Shaping a nanobody against a bacterial cytoplasmic protein

The starting design is a nanobody set against a patch of helices and loops on a bacterial cytoplasmic protein. All structures and outcomes here are computed, by comparing predicted complexes, and none is measured.

Target sequence: MTLQDAIVAQGKANLTESNDWYPWSVNPRFLPTGIILPMGSPYVQNVALKLQLSGMYSTGDDDLKQKITYYYIVKWGGIKRNTKENIRSYALDTPASLIARGSKGIASWSKALCIRCPNEYAIYDARVALSLNCLQIISPVNTPILFPLLLGQNKRISLGNRMVQRYASAHNWAVAHEREFYRQYNNILSSAAQLLGSNLYTLEMLLFAKAPELLEEAFPNEEF

Starting nanobody, numbered sequentially rather than by an antibody scheme: QVQLQESGGGLVQPGGSLRLSCAASGSITSDNLVGWYRQAPGKQREPVAISILDEILVYAEPVKGRFTISRDNAQNKVYLQMNSLKPEDTAVYYCWLFDLNTREHSWGQGTQVTVSS

Modelled complex:
Amino acid sequence: MTLQDAIVAQGKANLTESNDWYPWSVNPRFLPTGIILPMGSPYVQNVALKLQLSGMYSTGDDDLKQKITYYYIVKWGGIKRNTKENIRSYALDTPASLIARGSKGIASWSKALCIRCPNEYAIYDARVALSLNCLQIISPVNTPILFPLLLGQNKRISLGNRMVQRYASAHNWAVAHEREFYRQYNNILSSAAQLLGSNLYTLEMLLFAKAPELLEEAFPNEEF
Amino acid sequence: QVQLQESGGGLVQPGGSLRLSCAASGSITSDNLVGWYRQAPGKQREPVAISILDEILVYAEPVKGRFTISRDNAQNKVYLQMNSLKPEDTAVYYCWLFDLNTREHSWGQGTQVTVSS
């Protein structure tokens, strides 16, 4: 049992035609000029948003790239404390240089990379990190690797992080390399997506959505 | 690089209909965003209708209910059915394709649509 196998199993169990597993709506008040939301589920709206932003980024000048990146990190993503210099860096620095930062700022710069190349780079945030590690407990994965956990957005995430770290330590898990884990993560998701006939960003969205359930499944005797 | 050729533009009276067609020189796949943009004199090019992943159809607010985009990936064609045309729809209409994997954009040369009495 690999982490890829566990993600494929999650996809088979949870990806439905109705897309009701992803309920986070796009707020239309902050949409960049030129973006149009379709009718449909929050999932459909978020996919349409992501792919249209990607097209705008590809043709945009540096100012437009920064505006799109600011929107997706700050307005869409809710990460409000970023300097203008940080946004410029996330928008314009090479993917290799951003990835070399390891887990530092990854919730922001992975959103920027996702917009640049949504078929190559998935978002990595606190919920996704928690899901990746919980899946390795649940399956269990034969050769687990602790992916970096991000500081909690709330008490549930913080407790979940401590539970995962304690479990990984007690079971002598290897620790993912700071400069390699993001590429591993994207490779695993891409391979799983291909097996499912799905998309990299769809599997990231699923991992985001399932984090509370996966945490409870990994630690069924804990109160979160 | 995919080449795009539009056809079907012309002069039409208000309330009339036109169907634009776009022929692509290469394969159109589900990894392509395909659509129609328009540019009126003195204005910026703006999106009109976009087909995403074959399943998601996106329309600009002024054209909702009047315009219908469709694609035929097997024949490498994209269509825009324009009904209930208004003078405000007067513009050059461009076929557009964006490939999510290669990051390449392709544009047609444009076809003029004029809605006038």

In CDR2, the binder's Ile56 and Val58 lie against the target loop around Ile36 and Pro38, with framework Pro47 alongside. Binder Leu33, Ile52, Leu53 and Leu100 gather around Leu51 on a target helix. In CDR3, Phe98 and His105 meet that helix farther along, while Asn101 and Arg103 reach the target loop around Cys117 and Asn119. This design is the current lead until a mutant outranks it.

Carrying F98W, the binder is predicted to bind far worse than the current lead. Phe98 in CDR3 rests on the target's Ser54, Gly55 and Ser58, whose small side chains let a ring approach the helix closely. With tryptophan, no reliable pose emerges, perhaps because the larger ring does not fit.

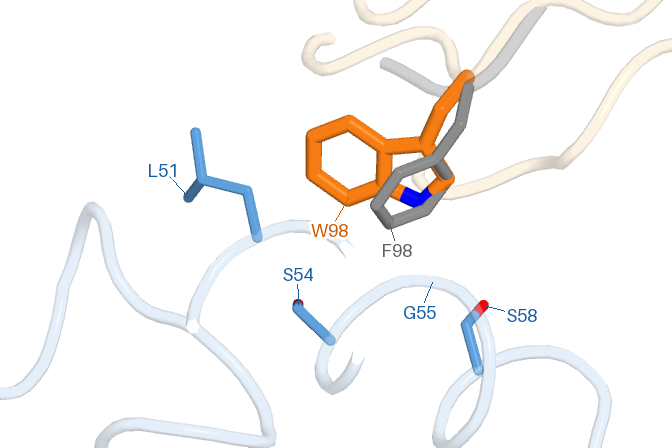
F98W overlaid on the lead's pose near target Leu51, Ser54, Gly55 and Ser58, with the old side chain gray, the new one orange and the target's residues blue. Here and below, any dashes link polar atoms that lie close in one sampled model; the discussion ignores those that don't recur across predictions.

Taken on its own, L57H appears to favor binding in the model. Leucine and histidine at this CDR2 position both only graze target Pro38. Elsewhere, binder Asp31 gains a hydrogen bond to target Asn119, while binder Arg103 loses those to the target's Ser54 side chain and Arg116 backbone. These shifts do not clearly explain the gain, but L57H joins the lead.

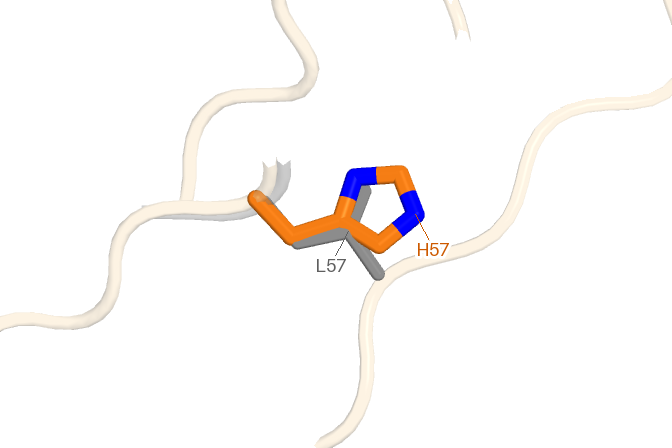
L57H, with no target residue close enough to be drawn.

Checked in silico, I52F/D54E/V58S looks like a large downgrade. In the lead's CDR2, Ile52 contacts target Ala48, Leu51 and Gln52, Val58 contacts Ile36 and Pro38, and Asp54 has no steady partner. The mutant has no dependable pose, and the blame cannot be divided among its replacements.

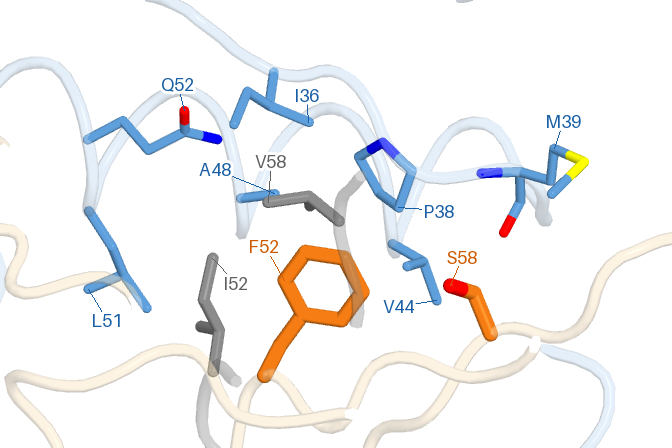
I52F and V58S near target Ile36, Pro38, Met39, Val44, Ala48, Leu51 and Gln52.

H105S is worth a look because it greatly impairs predicted binding. His105 in CDR3 hydrogen-bonds to the target's Gly55 backbone and Ser58, and lies against Gly55 and Thr59. Serine merely brushes Ser58 and Thr59, and the bond from binder Asp31 to target Asn119 disappears. In this setting, the shorter side chain seems not to reach its partners.

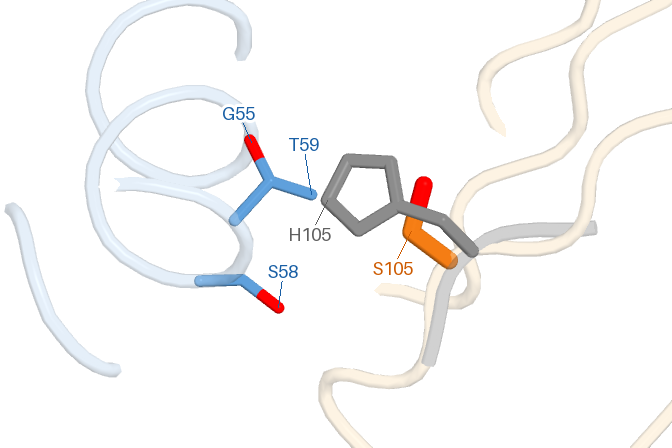
H105S near target Gly55, Ser58 and Thr59.

With I50V/I52K/L53P, the binder is expected to bind far worse, and it cannot be placed with confidence. In the lead's CDR2, Ile50 skims target Gln52, while Ile52 and Leu53 cover Leu51. A charge on that nonpolar patch or a proline constraining the loop could each be costly, but neither is tested separately.

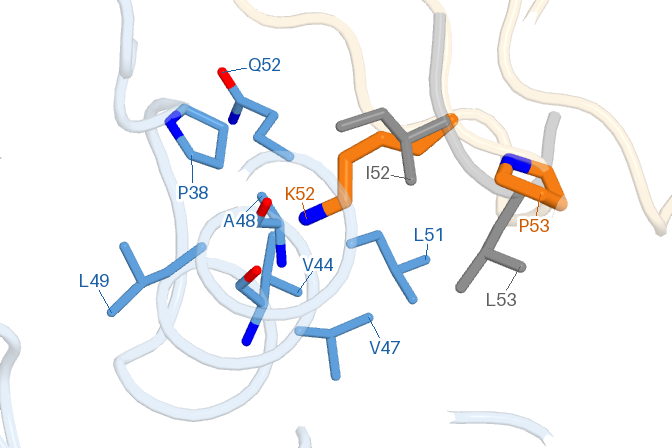
I52K and L53P overlaid on the lead's pose near target Pro38, Val44, Ala48, Leu51 and Gln52.

By itself, I52F appears to strongly disfavor binding in the prediction. Isoleucine meets the target's Ala48, Leu51 and Gln52, whereas phenylalanine keeps only Ala48. The flat ring apparently follows the helix less well in this lead, despite being larger.

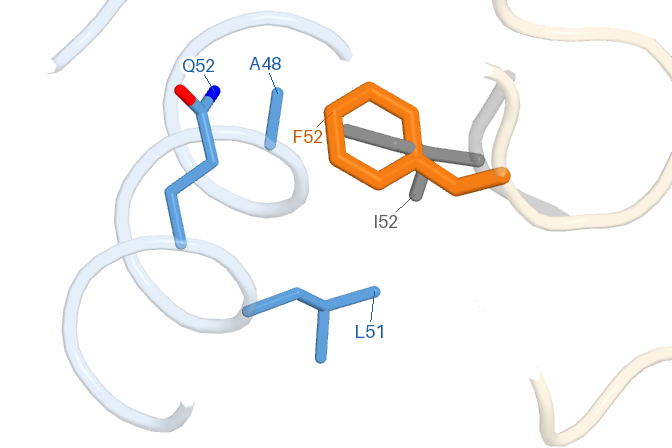
I52F near target Ala48, Leu51 and Gln52.

Modelled next, R103I looks like a severe downgrade. The lead's Arg103 lies against target Cys117, and with isoleucine the complex has no trustworthy pose. The replacement removes both reach and charge, though that one contact hardly explains so large an effect.

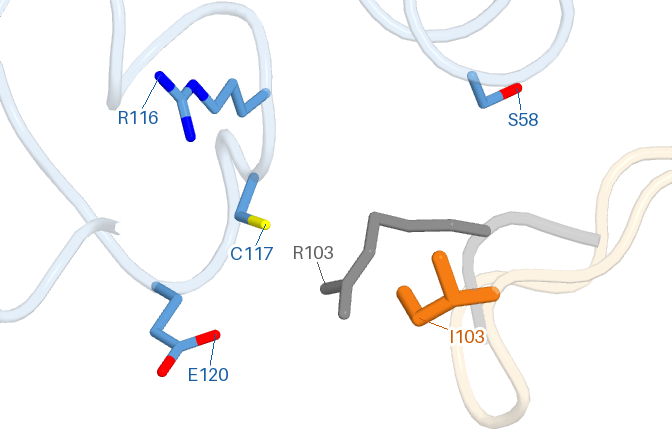
R103I overlaid on the lead's pose near target Ser58, Arg116, Cys117 and Glu120.

I50V/V58I/F98L deserves a look, since it sharply impairs predicted binding. It shortens binder Ile50 beside target Gln52, enlarges Val58 against Ile36 and Pro38, and removes the Phe98 ring from the target helix. No convincing pose remains. Keeping side chains hydrophobic is evidently not enough, although the responsible replacement is unknown.

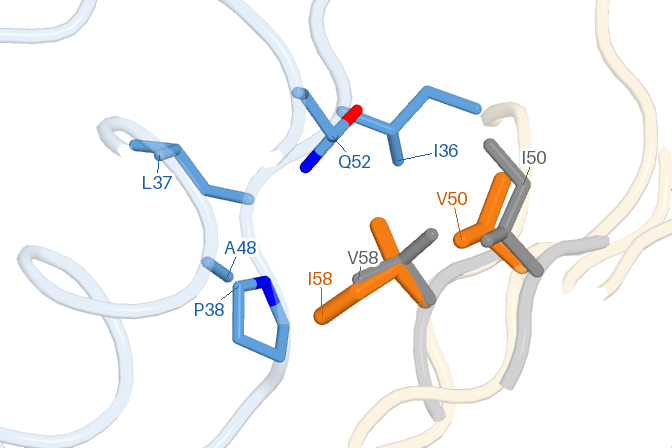
V58I and I50V overlaid on the lead's pose near target Ile36, Leu37, Pro38, Ala48 and Gln52.

Carrying I52F/R103I/H105S, the binder is predicted to bind better, and all three replacements enter the lead. Phe52 retains only target Ala48, Ile103 takes over the contact with Cys117, and Ser105 keeps histidine's hydrogen bond to target Ser58. Binder Asp31 lets go of target Asn119, and binder Ile56 leaves Val44. These thinner contacts do not explain the gain. Each replacement alone was far worse in this same lead, so their effects do not simply add, and the credit belongs to the combination.

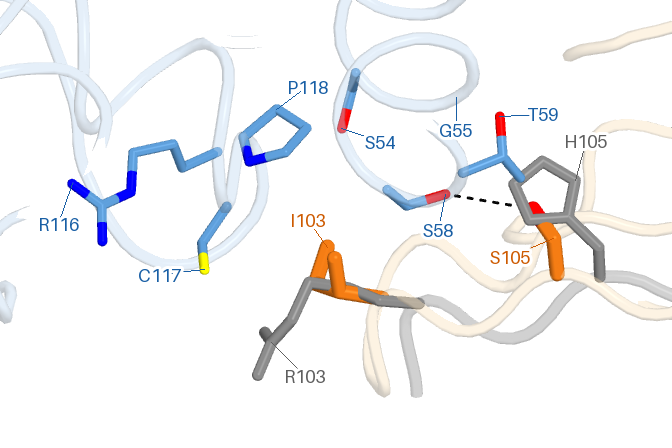
R103I and H105S near target Ser54, Gly55, Ser58, Thr59, Arg116, Cys117 and Pro118.

On its own, S105T appears to be neutral for predicted binding. Threonine preserves the hydroxyl and its bond to target Ser58, and adds contact with Thr59. The extra methyl seems to be tolerated without helping, so Ser105 stays.

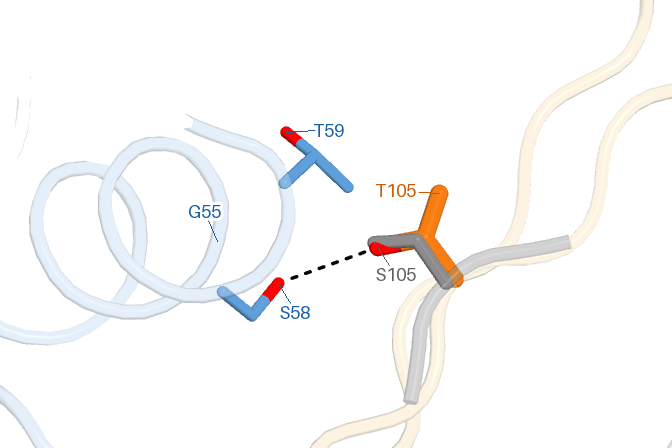
S105T near target Gly55, Ser58 and Thr59.

In silico, V58Y looks like a major downgrade. The binder's Val58 sits against target Ile36 and Pro38, and tyrosine leaves no reliable pose. There is probably too little room for a ring beside this loop.

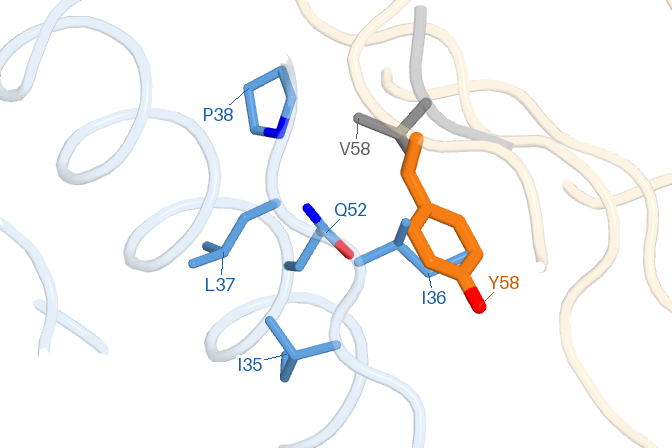
V58Y overlaid on the lead's pose near target Ile35, Ile36, Leu37, Pro38 and Gln52.

V58T is worth examining because it leaves predicted binding about where it was. Threonine, shaped much like valine, keeps the contacts with target Ile36 and Pro38 and adds hydrogen bonds to the backbone of Ile36 and Leu37. Binder Ile50 and Ile56 pick up target Ile36 and Val44, respectively, while Leu53 loses Leu51. The new bonds may only repay the cost of taking a hydroxyl out of water, and the lead keeps valine.

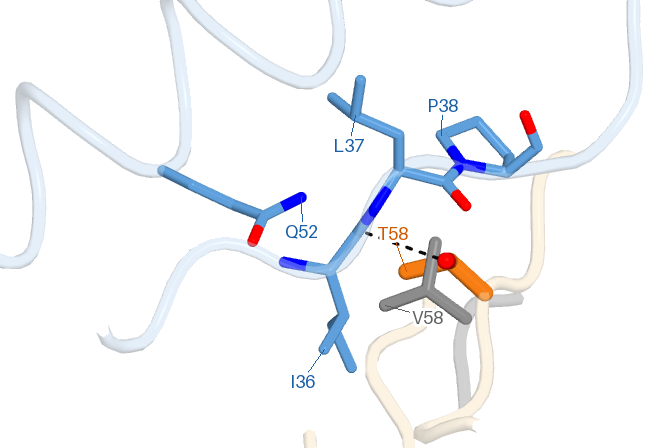
V58T near target Ile36, Leu37, Pro38 and Gln52.

With L33T/I56W/L100W, the binder is expected to bind far worse. Leu33 in CDR1 and Leu100 in CDR3 both cover target Leu51, and Ile56 in CDR2 rests on Pro38. The mutant finds no convincing pose. Lost nonpolar cover or crowding by the tryptophans could be responsible, but the replacements are not separated.

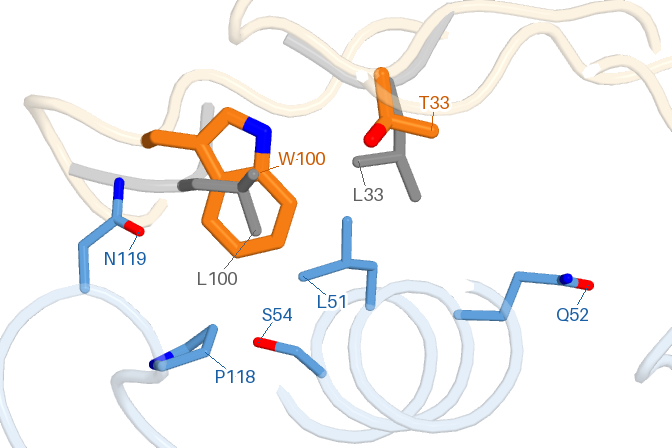
L100W and L33T overlaid on the lead's pose near target Leu51, Gln52, Ser54, Pro118 and Asn119.

Taken alone, V58S appears to favor binding in the model and is carried forward. Serine keeps valine's contacts with target Ile36 and Pro38, adds Leu37, and hydrogen-bonds to the Ile36 backbone. Binder Ile50 gains target Ile36 and Phe52 gains Gln52, while Leu53 loses Leu51. Since threonine also bonds to this loop without a gain, serine's smaller size probably matters too. The earlier I52F/D54E/V58S mutant shows that this benefit does not prevail in every background.

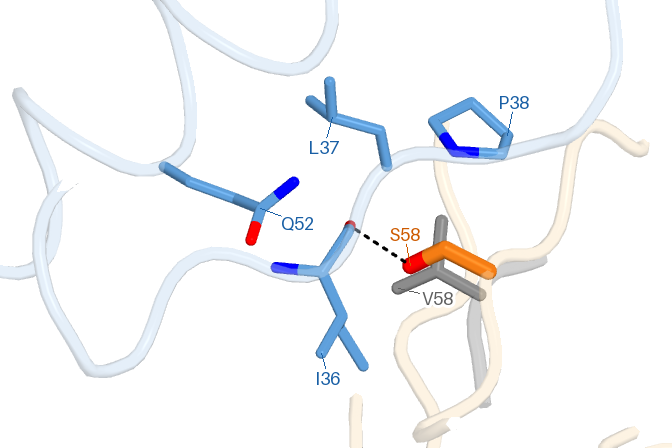
V58S near target Ile36, Leu37, Pro38 and Gln52.

Checked computationally, S58E looks like a steep downgrade. The binder's serine donates a hydrogen bond to the target's Ile36 backbone, and with glutamate no dependable pose is found. A longer, negatively charged side chain cannot donate that bond and probably crowds a largely nonpolar loop.

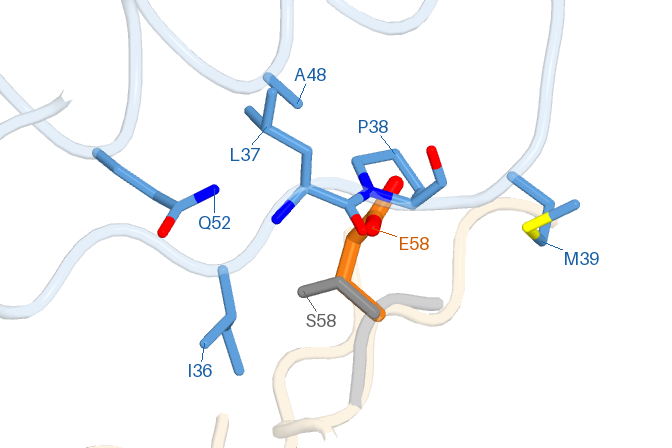
S58E overlaid on the lead's pose near target Ile36, Leu37, Pro38, Met39, Ala48 and Gln52.

L100M merits a look because it impairs predicted binding. Both side chains at this CDR3 position lie against target Leu51, so the contacts do not explain the drop. Branched leucine may fit more snugly than flexible methionine, and it is retained.

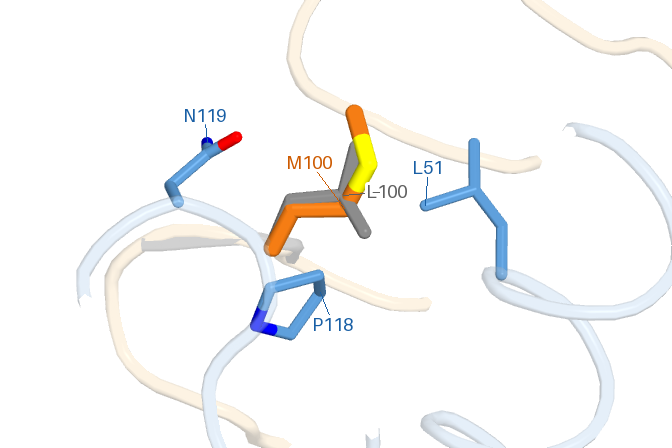
L100M near target Leu51, Pro118 and Asn119.

Carrying E55F/S58T/I103R, the binder is predicted to bind far worse and has no reliable pose. In the lead, Glu55 has no steady target partner, Ser58 bonds to the target's Ile36 backbone, and Ile103 touches Cys117. Restoring arginine breaks up the earlier trio of replacements, but the other two changes could also account for the loss.

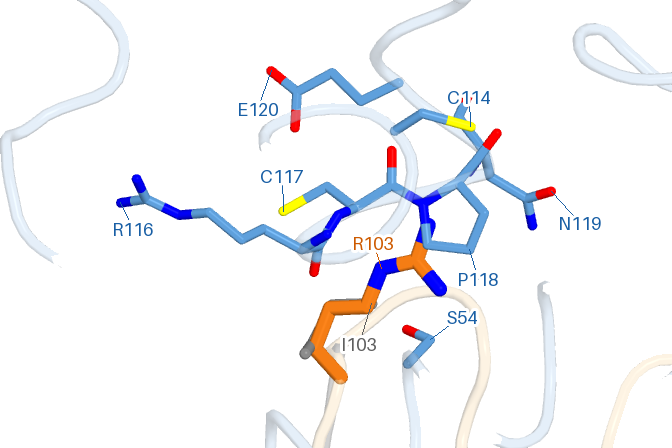
I103R overlaid on the lead's pose near target Ser54, Arg116, Cys117, Pro118, Asn119 and Glu120.

The best design overall carries I52F/L57H/V58S/R103I/H105S. It is predicted to bind far better than the start, with a confidently modelled interface.

Final nanobody: QVQLQESGGGLVQPGGSLRLSCAASGSITSDNLVGWYRQAPGKQREPVAISFLDEIHSYAEPVKGRFTISRDNAQNKVYLQMNSLKPEDTAVYYCWLFDLNTIESSWGQGTQVTVSS

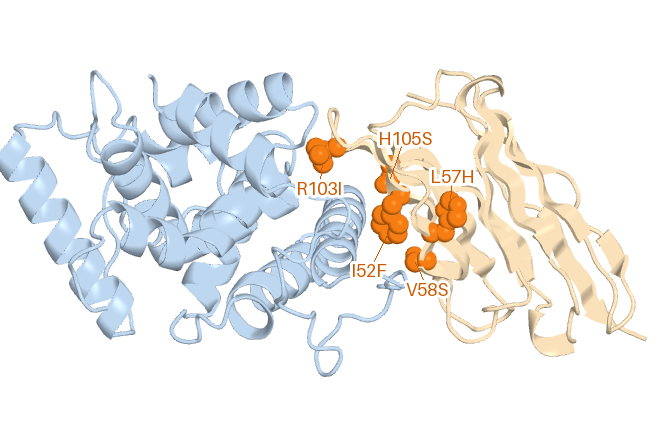
The final complex, with the target pale blue, the binder pale orange and the side chains that differ from the start as orange spheres.

The predictions favor a binder that meets this target with closely fitted nonpolar side chains and a few hydrogen bonds. Against the target loop from Ile36 to Pro38, binder position 58 does best with a small serine that bonds to the backbone, supported by Pro47, Ile50 and Ile56. Along the target helix, binder Leu33 and Leu100 cover Leu51, and Phe98 lies over Ser54, Gly55 and Ser58. Binder Asn101 supplies a hydrogen bond to target Asn119, though it was never varied. His57 is favored despite having little direct contact.

Binder Phe52 on target Ala48 and Gln52, Ile103 on Cys117, and a small hydroxyl side chain at 105 bonding to target Ser58 are favored as a set. The predictions argue against introducing those three singly, and against tryptophan at binder position 98, tyrosine or glutamate at 58, and methionine at 100.